Shaping a minibinder against a universal stress protein

A binder at this site had to reconcile two kinds of chemistry. The target, a universal stress protein from an unclassified Kineosporia, presented a largely nonpolar strand and an exposed tryptophan, bordered by arginines. The strand offered backbone hydrogen bonds and greasy surface, while the arginines favored polar partners.

The target sequence was: MSENAAVRPVTTSIVVVGVDDTESSRRALAWAAQEAVRRGATLQVVTAWTWDAAEGAPLAAVDPGTLMEIAEETQSKAVDEIVGAMAEPPVVAREVVRATAAEALVEASRHADLVVVGTHGRGPVRSVLLGSVSQSVIKHSECPVVVMPPVHSHESRSEDVALSEG

The starting binder, 72 residues long, was: SEFREIARRVLEAYLPILRSLLEDIRSYDDIEEAELVVKFDDRTFELRVDPDGDVYVGDYDDDDEWVRFRLQ

Modelled complex:
């Protein structure tokens, strides 16, 4: 049973992960990559962008092409740092799509075995989602959904950085 | 109870994922839980695992139905 990962048809098993510029999405990516390896699955990394002020994009300074490039850069940085650090990474399929995050992840779920998301709160006060994105994904996903909390960066490990502490 | 029997079946169906999530959250100091949401028998279940190895299985649409299991 634990040896199922020895057979990996790339097109038959997919783990989807939503990635944006949040720490919870980076933790989601890290776990999803390991899960894809365990399953012998392709890791499909989905990053959504939209040209809509309601999604927090700066209206006056940014055109659609720039928003897409920012999303691509955000995704590439996360994938390179997290998946690129793995000794045995999964096969990765990258997708940057103009949609809401919910729309992108629900569509991806139609062909996936698992969808992994971070909590979609922005900022500490809003980290608990009433969760238009998470709730929409949960309600409409065609496969199981894993929701990962944010990763804490904690300065209580100052001994680990004592040389740099001023 | 009848909900506990269903909850146990859901737990067993997703046990490998739950153990993987448990290992992951234990690798951090400040993570209180991870969550898995699944559809099983046309119902939606929420499974929350904490670092102590407790798994709370509930009906996603009904706050009053929860069962606690211990992964030991």
């Amino acid at each position: 049973m634990s040896e199922n990962a020895a057979v990996r048809p790339v097109t038959t098993s997919i783990v989807v992960v939503g990635v944006d510029d949040t720490e919870s999405s980076r933790r989601a990516l890290a776990w999803a990559a390991q899960e894809a390896v365990r399953r012998g699955a392709t890791l499909q990394v989905v990053t959504a962008w939209t040209w809509d002020a309601a999604e927090g994009a700066p209206l006056a300074a940014v055109d659609p092409g720039t928003l897409m490039e920012i999303a691509e850069e955000t995704q590439s940085k996360a994938v390179d740092e997290i998946v690129g650090a793995m000794a045995e990474p999964p096969v990765v399929a990258r997708e940057v799509v103009r949609a809401t995050a919910a729309e992108a992840l629900v569509e991806a779920s139609r062909h996936a075995d698992l969808v992994v998301v971070g909590t979609h709160g922005r900022g500490p006060v809003r980290s608990v989602l009433l969760g238009s994105v998470s709730q929409s994904v949960i309600k409409h996903s065609e496969c199981p959904v894993v929701v990962m909390p944010p990763v804490h960066s904690h300065e209580s490990r100052s001994e680990d950085v004592a040389l740099s502490e001023g | 109870s009848e909900f506990r029997e269903i909850a146990r079946r859901v737990l067993e169906a997703y046990l490998p994922i739950l153990r993987s999530l448990l290992e992951d959250i234990r690798s951090y100091d400040d993570i209180e839980e991870a969550e898995l949401v699944v559809k099983f028998d046309d119902r939606t279940f929420e499974l929350r695992v904490d670092p102590d190895g407790d798994v709370y299985v509930g009906d996603y649409d009904d706050d009053d139905e929860w069962v606690r299991f211990r992964l030991q």

All structures and outcomes described here were computed, and none was confirmed by experiment. Each round applied one or more swaps to the template, meaning the best design up to that point. At the outset, the binder's first helix lay against target W31, and its first strand paired with the target's strand at V145 and V147.

Round 1 combined Y to F at position 14, Y to E at position 28 and E to Q at position 35. Binding was expected to be weaker than the template's. On the binder, F14 still touched target P144, Q35 added side-chain contact with target V147, and E28 replaced the tyrosine's packing against target R27 with a salt bridge. These contacts did not explain the decline.

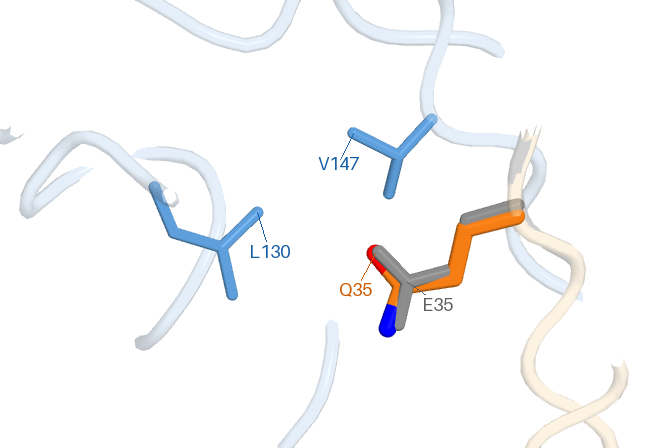
E to Q at position 35 beside target L130 and V147, with the old side chain gray, the new one orange and target residues blue. Each close-up shows one of several predicted models, with close polar atoms joined by dashes; some don't hold up in repeat predictions, and the text doesn't count them.

Round 2 tested Y to E at position 28 alone, and predicted binding fell. This time the glutamate found no stable partner. The loop had presumably given up a ring resting on target R27 for an unreliable charge pair.

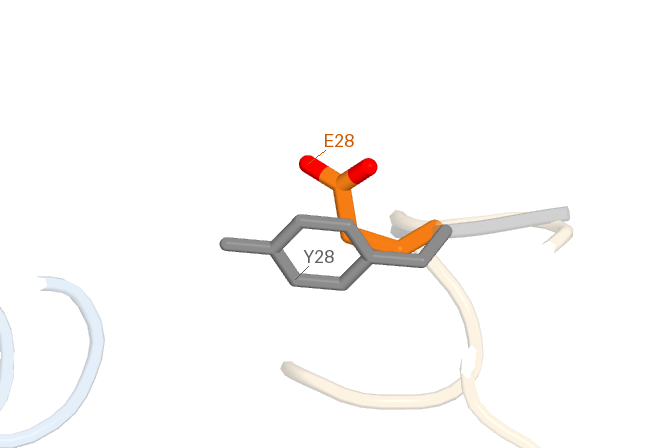
Y to E at position 28, with the old binder overlaid on the new pose and no target residue near enough to draw.

Round 3 brought E to V at position 33, A to M at position 34 and V to N at position 37. Predicted affinity went down. Binder M34 reached target W31 and M148, but the pose moved. Binder N37 kept the strand pairing while setting a polar amide against target I138, a possible cost.

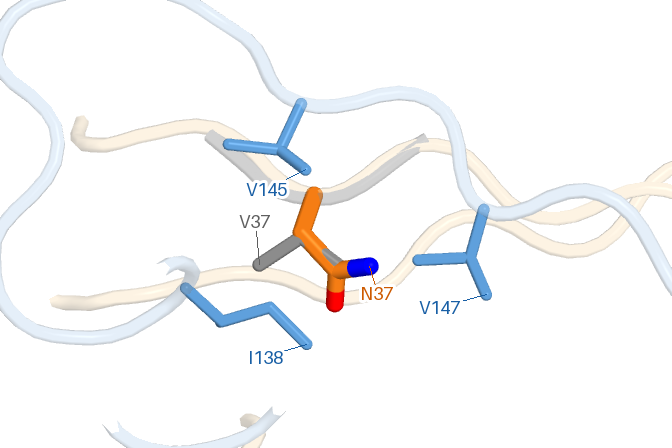
V to N at position 37 near target I138, V145 and V147, with the old binder overlaid on the new pose.

Round 4 made I to L at position 17, D to V at position 24 and D to E at position 30. The modelled hold loosened greatly and the binder shifted. Both helix residues still met target W31, L17 also reached target L114, and the loop residue moved from target H152 to V151. Extra nonpolar character evidently did not guarantee a better fit.

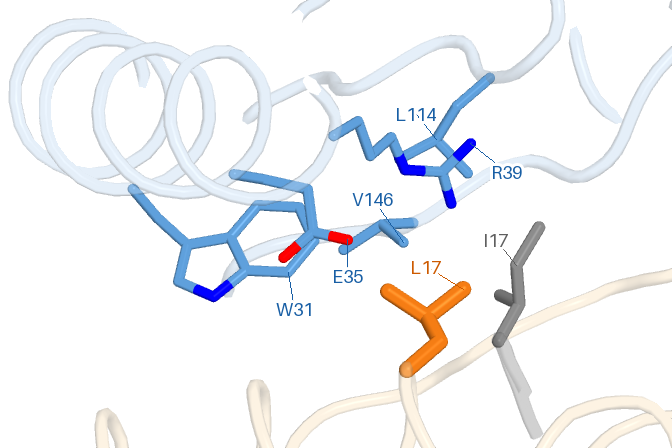
I to L at position 17 among target W31, E35, R39, L114 and V146.

Round 5 introduced D to E at position 24, I to E at position 31 and E to F at position 35. The computed outcome was positive for binding, and this design became the template. In an adjusted pose, the longer E24 formed a salt bridge with target R27 and touched M148 as well as W31. Binder F35 kept its backbone bond and laid its ring on target V128 and V147, a plausible match for that nonpolar patch. Binder E31 lost the isoleucine's contacts with target R27 and P149. No swap could be credited separately.

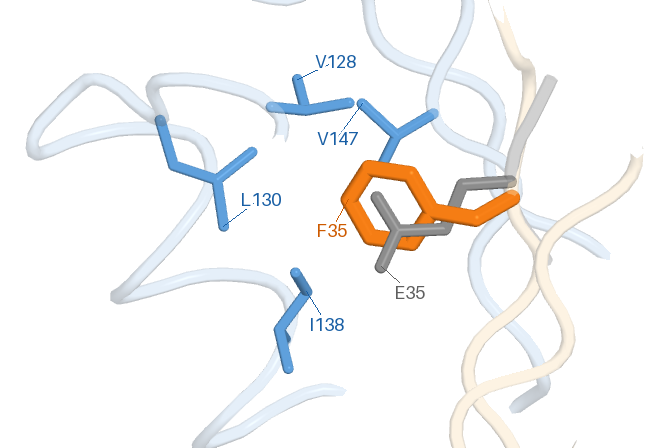
E to F at position 35 beside target V128, L130, I138 and V147.

Round 6 was E to D at position 33, for which expected binding was on par with the template's. Both acids merely grazed the target near P149, so shortening the chain probably mattered little. The swap was not kept.

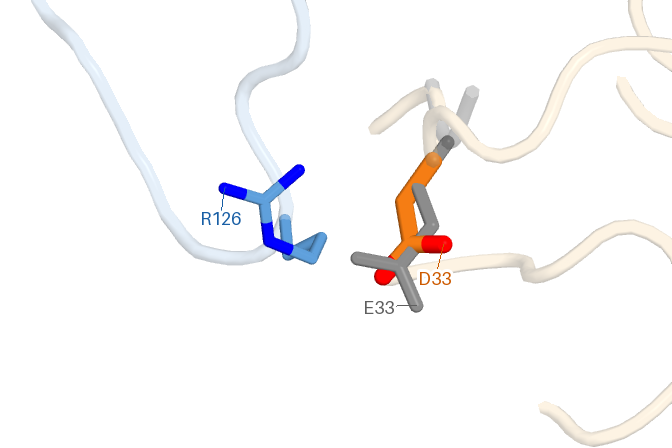
E to D at position 33 near target R126.

With R to Y at position 48 in round 7, predicted binding fell. The tyrosine, on the binder's second strand, leaned on target R126, which the arginine had only brushed. The closer contact left the loss unexplained.

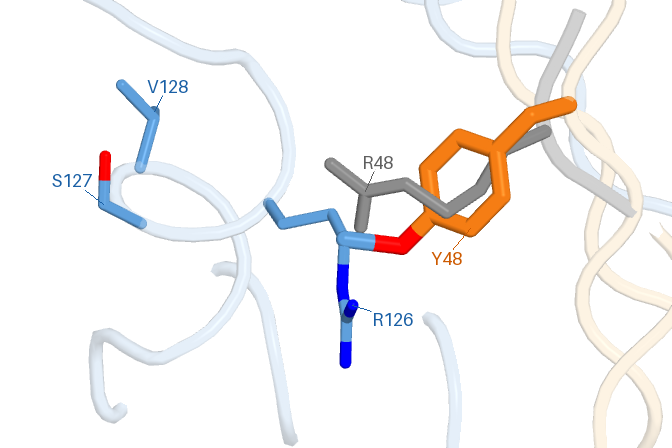
R to Y at position 48 beside target R126, S127 and V128.

Round 8 joined F to L at position 35, L to P at position 36 and R to H at position 48. Predicted affinity dropped sharply, and the binder could not be placed reliably. Proline lacks an amide hydrogen and may have distorted the pairing strand, although the ring covering target V147 was removed too.

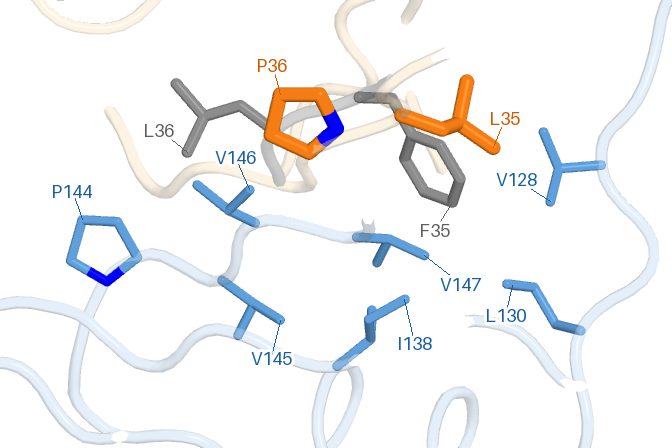
F to L at position 35 and L to P at position 36, overlaid on the earlier pose near target V128, I138 and P144 to V147.

Round 9 made E to Y at position 24, E to Q at position 32 and E to F at position 33. The modelled grip held steady, and the template was retained. Binder Y24 exchanged the salt bridge for a hydrogen bond to the backbone of target R27, and Q32 lost a bond to target H152. Binder F33 gained contact with target P124 and L129, so gains and losses may have cancelled.

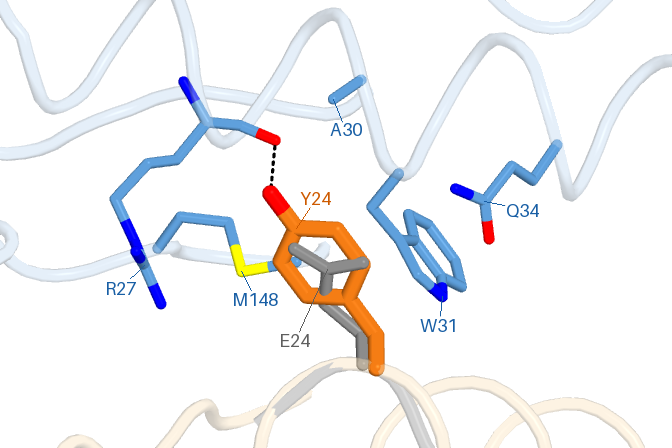
E to Y at position 24 near target R27, A30, W31 and M148, with the old binder overlaid on the new pose.

Round 10, A to P at position 34, was computed to favor binding and was carried forward. Where alanine had scarcely reached the target, proline settled against target M148 and P149. Its compact ring probably filled this spot and stiffened the loop leading into the strand, outweighing a few contacts lost elsewhere.

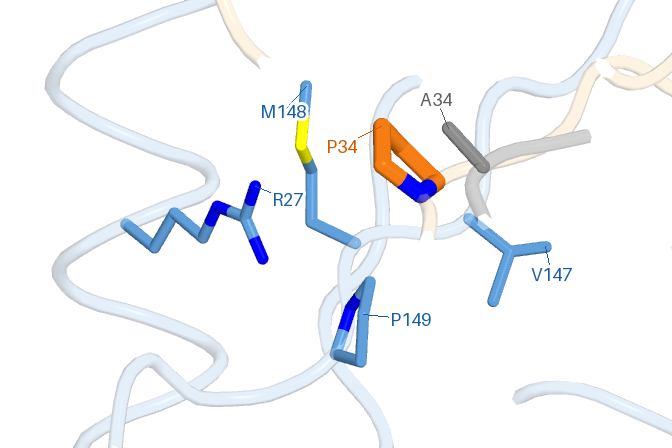
A to P at position 34 beside target R27, V147, M148 and P149.

Round 11 combined L to K at position 21, E to S at position 32 and K to S at position 39. Expected binding was far weaker, and no dependable pose emerged. The swaps put a charge where leucine had met target W31, removed an acid paired with target R122, and shortened the lysine that had bonded to the backbone of target K139 and S141.

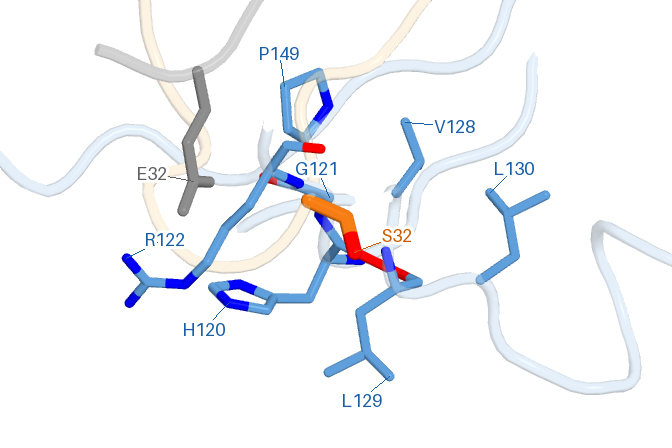
E to S at position 32, overlaid on the earlier pose near target R122, L129 and P149.

Round 12 made S to G at position 20, Y to L at position 28 and E to S at position 32. Predicted binding stayed level, and the template stood. Binder G20 lost hydrogen bonds to target E35 and R38, and L28 made only glancing contact. Perhaps in compensation, binder S32 bonded to target R27 and P150, and binder E23 paired with target R38. This tolerance of S32 suggested that positions 21 or 39 lay behind the previous result.

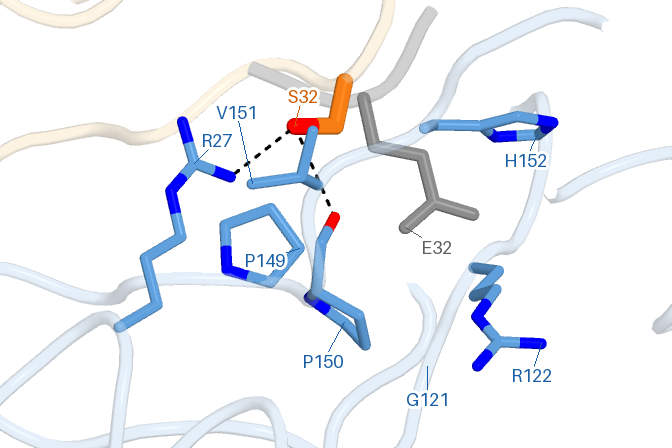
E to S at position 32 among target R27, R122, P149 and P150.

Round 13 applied L to Y at position 21, E to A at position 33 and V to L at position 38. Predicted affinity went down steeply. The larger Y21 and L38 still met target W31 and P144, respectively, but the pose moved and binder E24 switched from target R27 to R38. The added bulk may have displaced the binder.

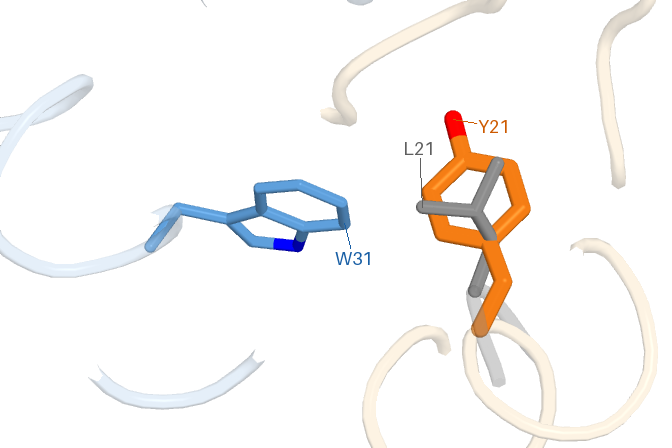
L to Y at position 21 beside target W31, with the old binder overlaid on the new pose.

Round 14 brought I to T at position 17, I to V at position 25 and E to P at position 33. The modelled hold tightened, making this the template. Binder T17 traded packing on target W31 for a hydrogen bond to R39, which suited that polar border. Binder V25 made no lasting contact, and P33, still only skimming target P149, may have stiffened the loop. Their separate effects were not resolved.

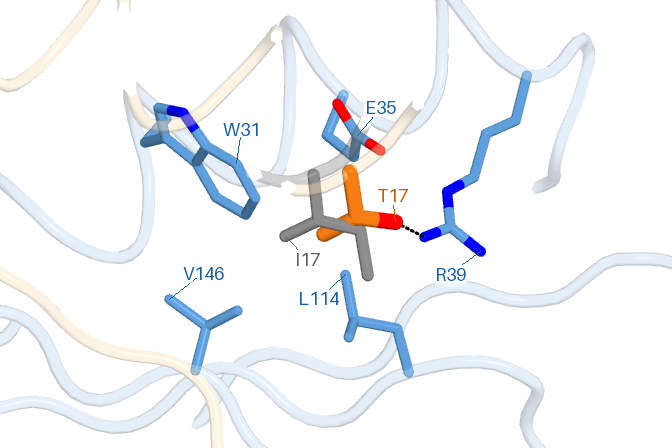
I to T at position 17 among target W31, E35, R39, L114 and V146.

Round 15 made S to Y at position 20, P to F at position 34 and F to W at position 35. The computed outcome was strongly negative for binding. Binder Y20 lost the serine's hydrogen bonds, F34 left target P149 for W31, and W35 abandoned target V147, including its backbone bond, for P124. The larger rings appeared to push the strand out of place.

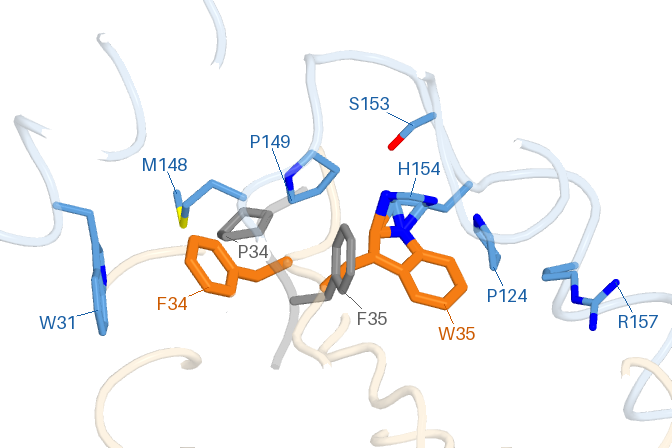
P to F at position 34 and F to W at position 35 near target W31, P124 and M148, with the old binder overlaid on the new pose.

Round 16 combined D to N at position 30, P to D at position 34 and L to V at position 36. Binding was expected to be weaker than the template's. The salt bridge to target R27 passed from binder position 30 to D34, which lacked proline's contact with target P149. Binder V36 gained contact with target V146, apparently too little to compensate.

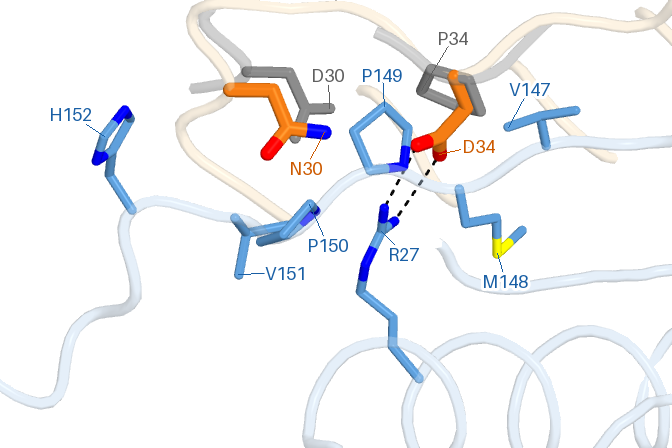
D to N at position 30 and P to D at position 34 near target R27, M148, P149 and V151.

The best design overall came from round 14 and carried the swaps of rounds 5, 10 and 14. Its interface was modelled with confidence, and its predicted binding far exceeded that of the start.

Its sequence was: SEFREIARRVLEAYLPTLRSLLEEVRSYDDEEPPFLVVKFDDRTFELRVDPDGDVYVGDYDDDDEWVRFRLQ

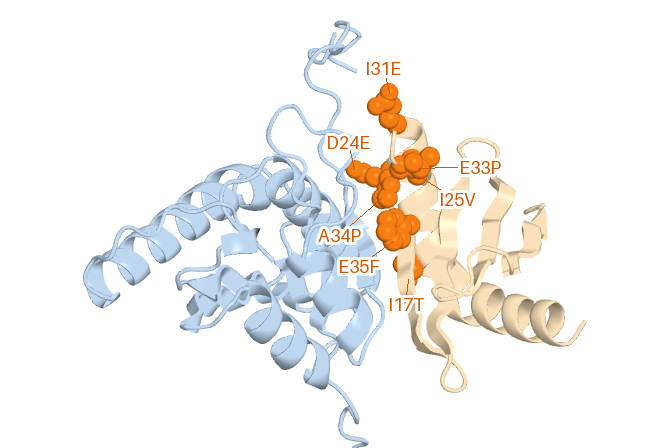
The final complex, with the target pale blue, the binder pale orange and side chains that differ from the start as orange spheres.

The predictions favored a binder strand paired with target V145 and V147, with F35 covering target L130 and V147, V37 against target I138, V38 against target P144, and K39 reaching the target backbone at K139 and S141. Just before that strand, a compact proline at position 34 suited target M148 and P149. On the binder's helix, they favored a mid-sized nonpolar L21 against target W31, surrounded by polar partners for the target's arginines: T17 for R39, S20 and E23 for R38, and E24 for R27, aided by the loop's Y28 and D30. They disfavored glutamate at position 28 and tyrosine at 48. Less certainly, since these swaps came in groups, they argued against proline within the pairing strand, charge or bulk at position 21, and oversized rings at positions 34 and 35.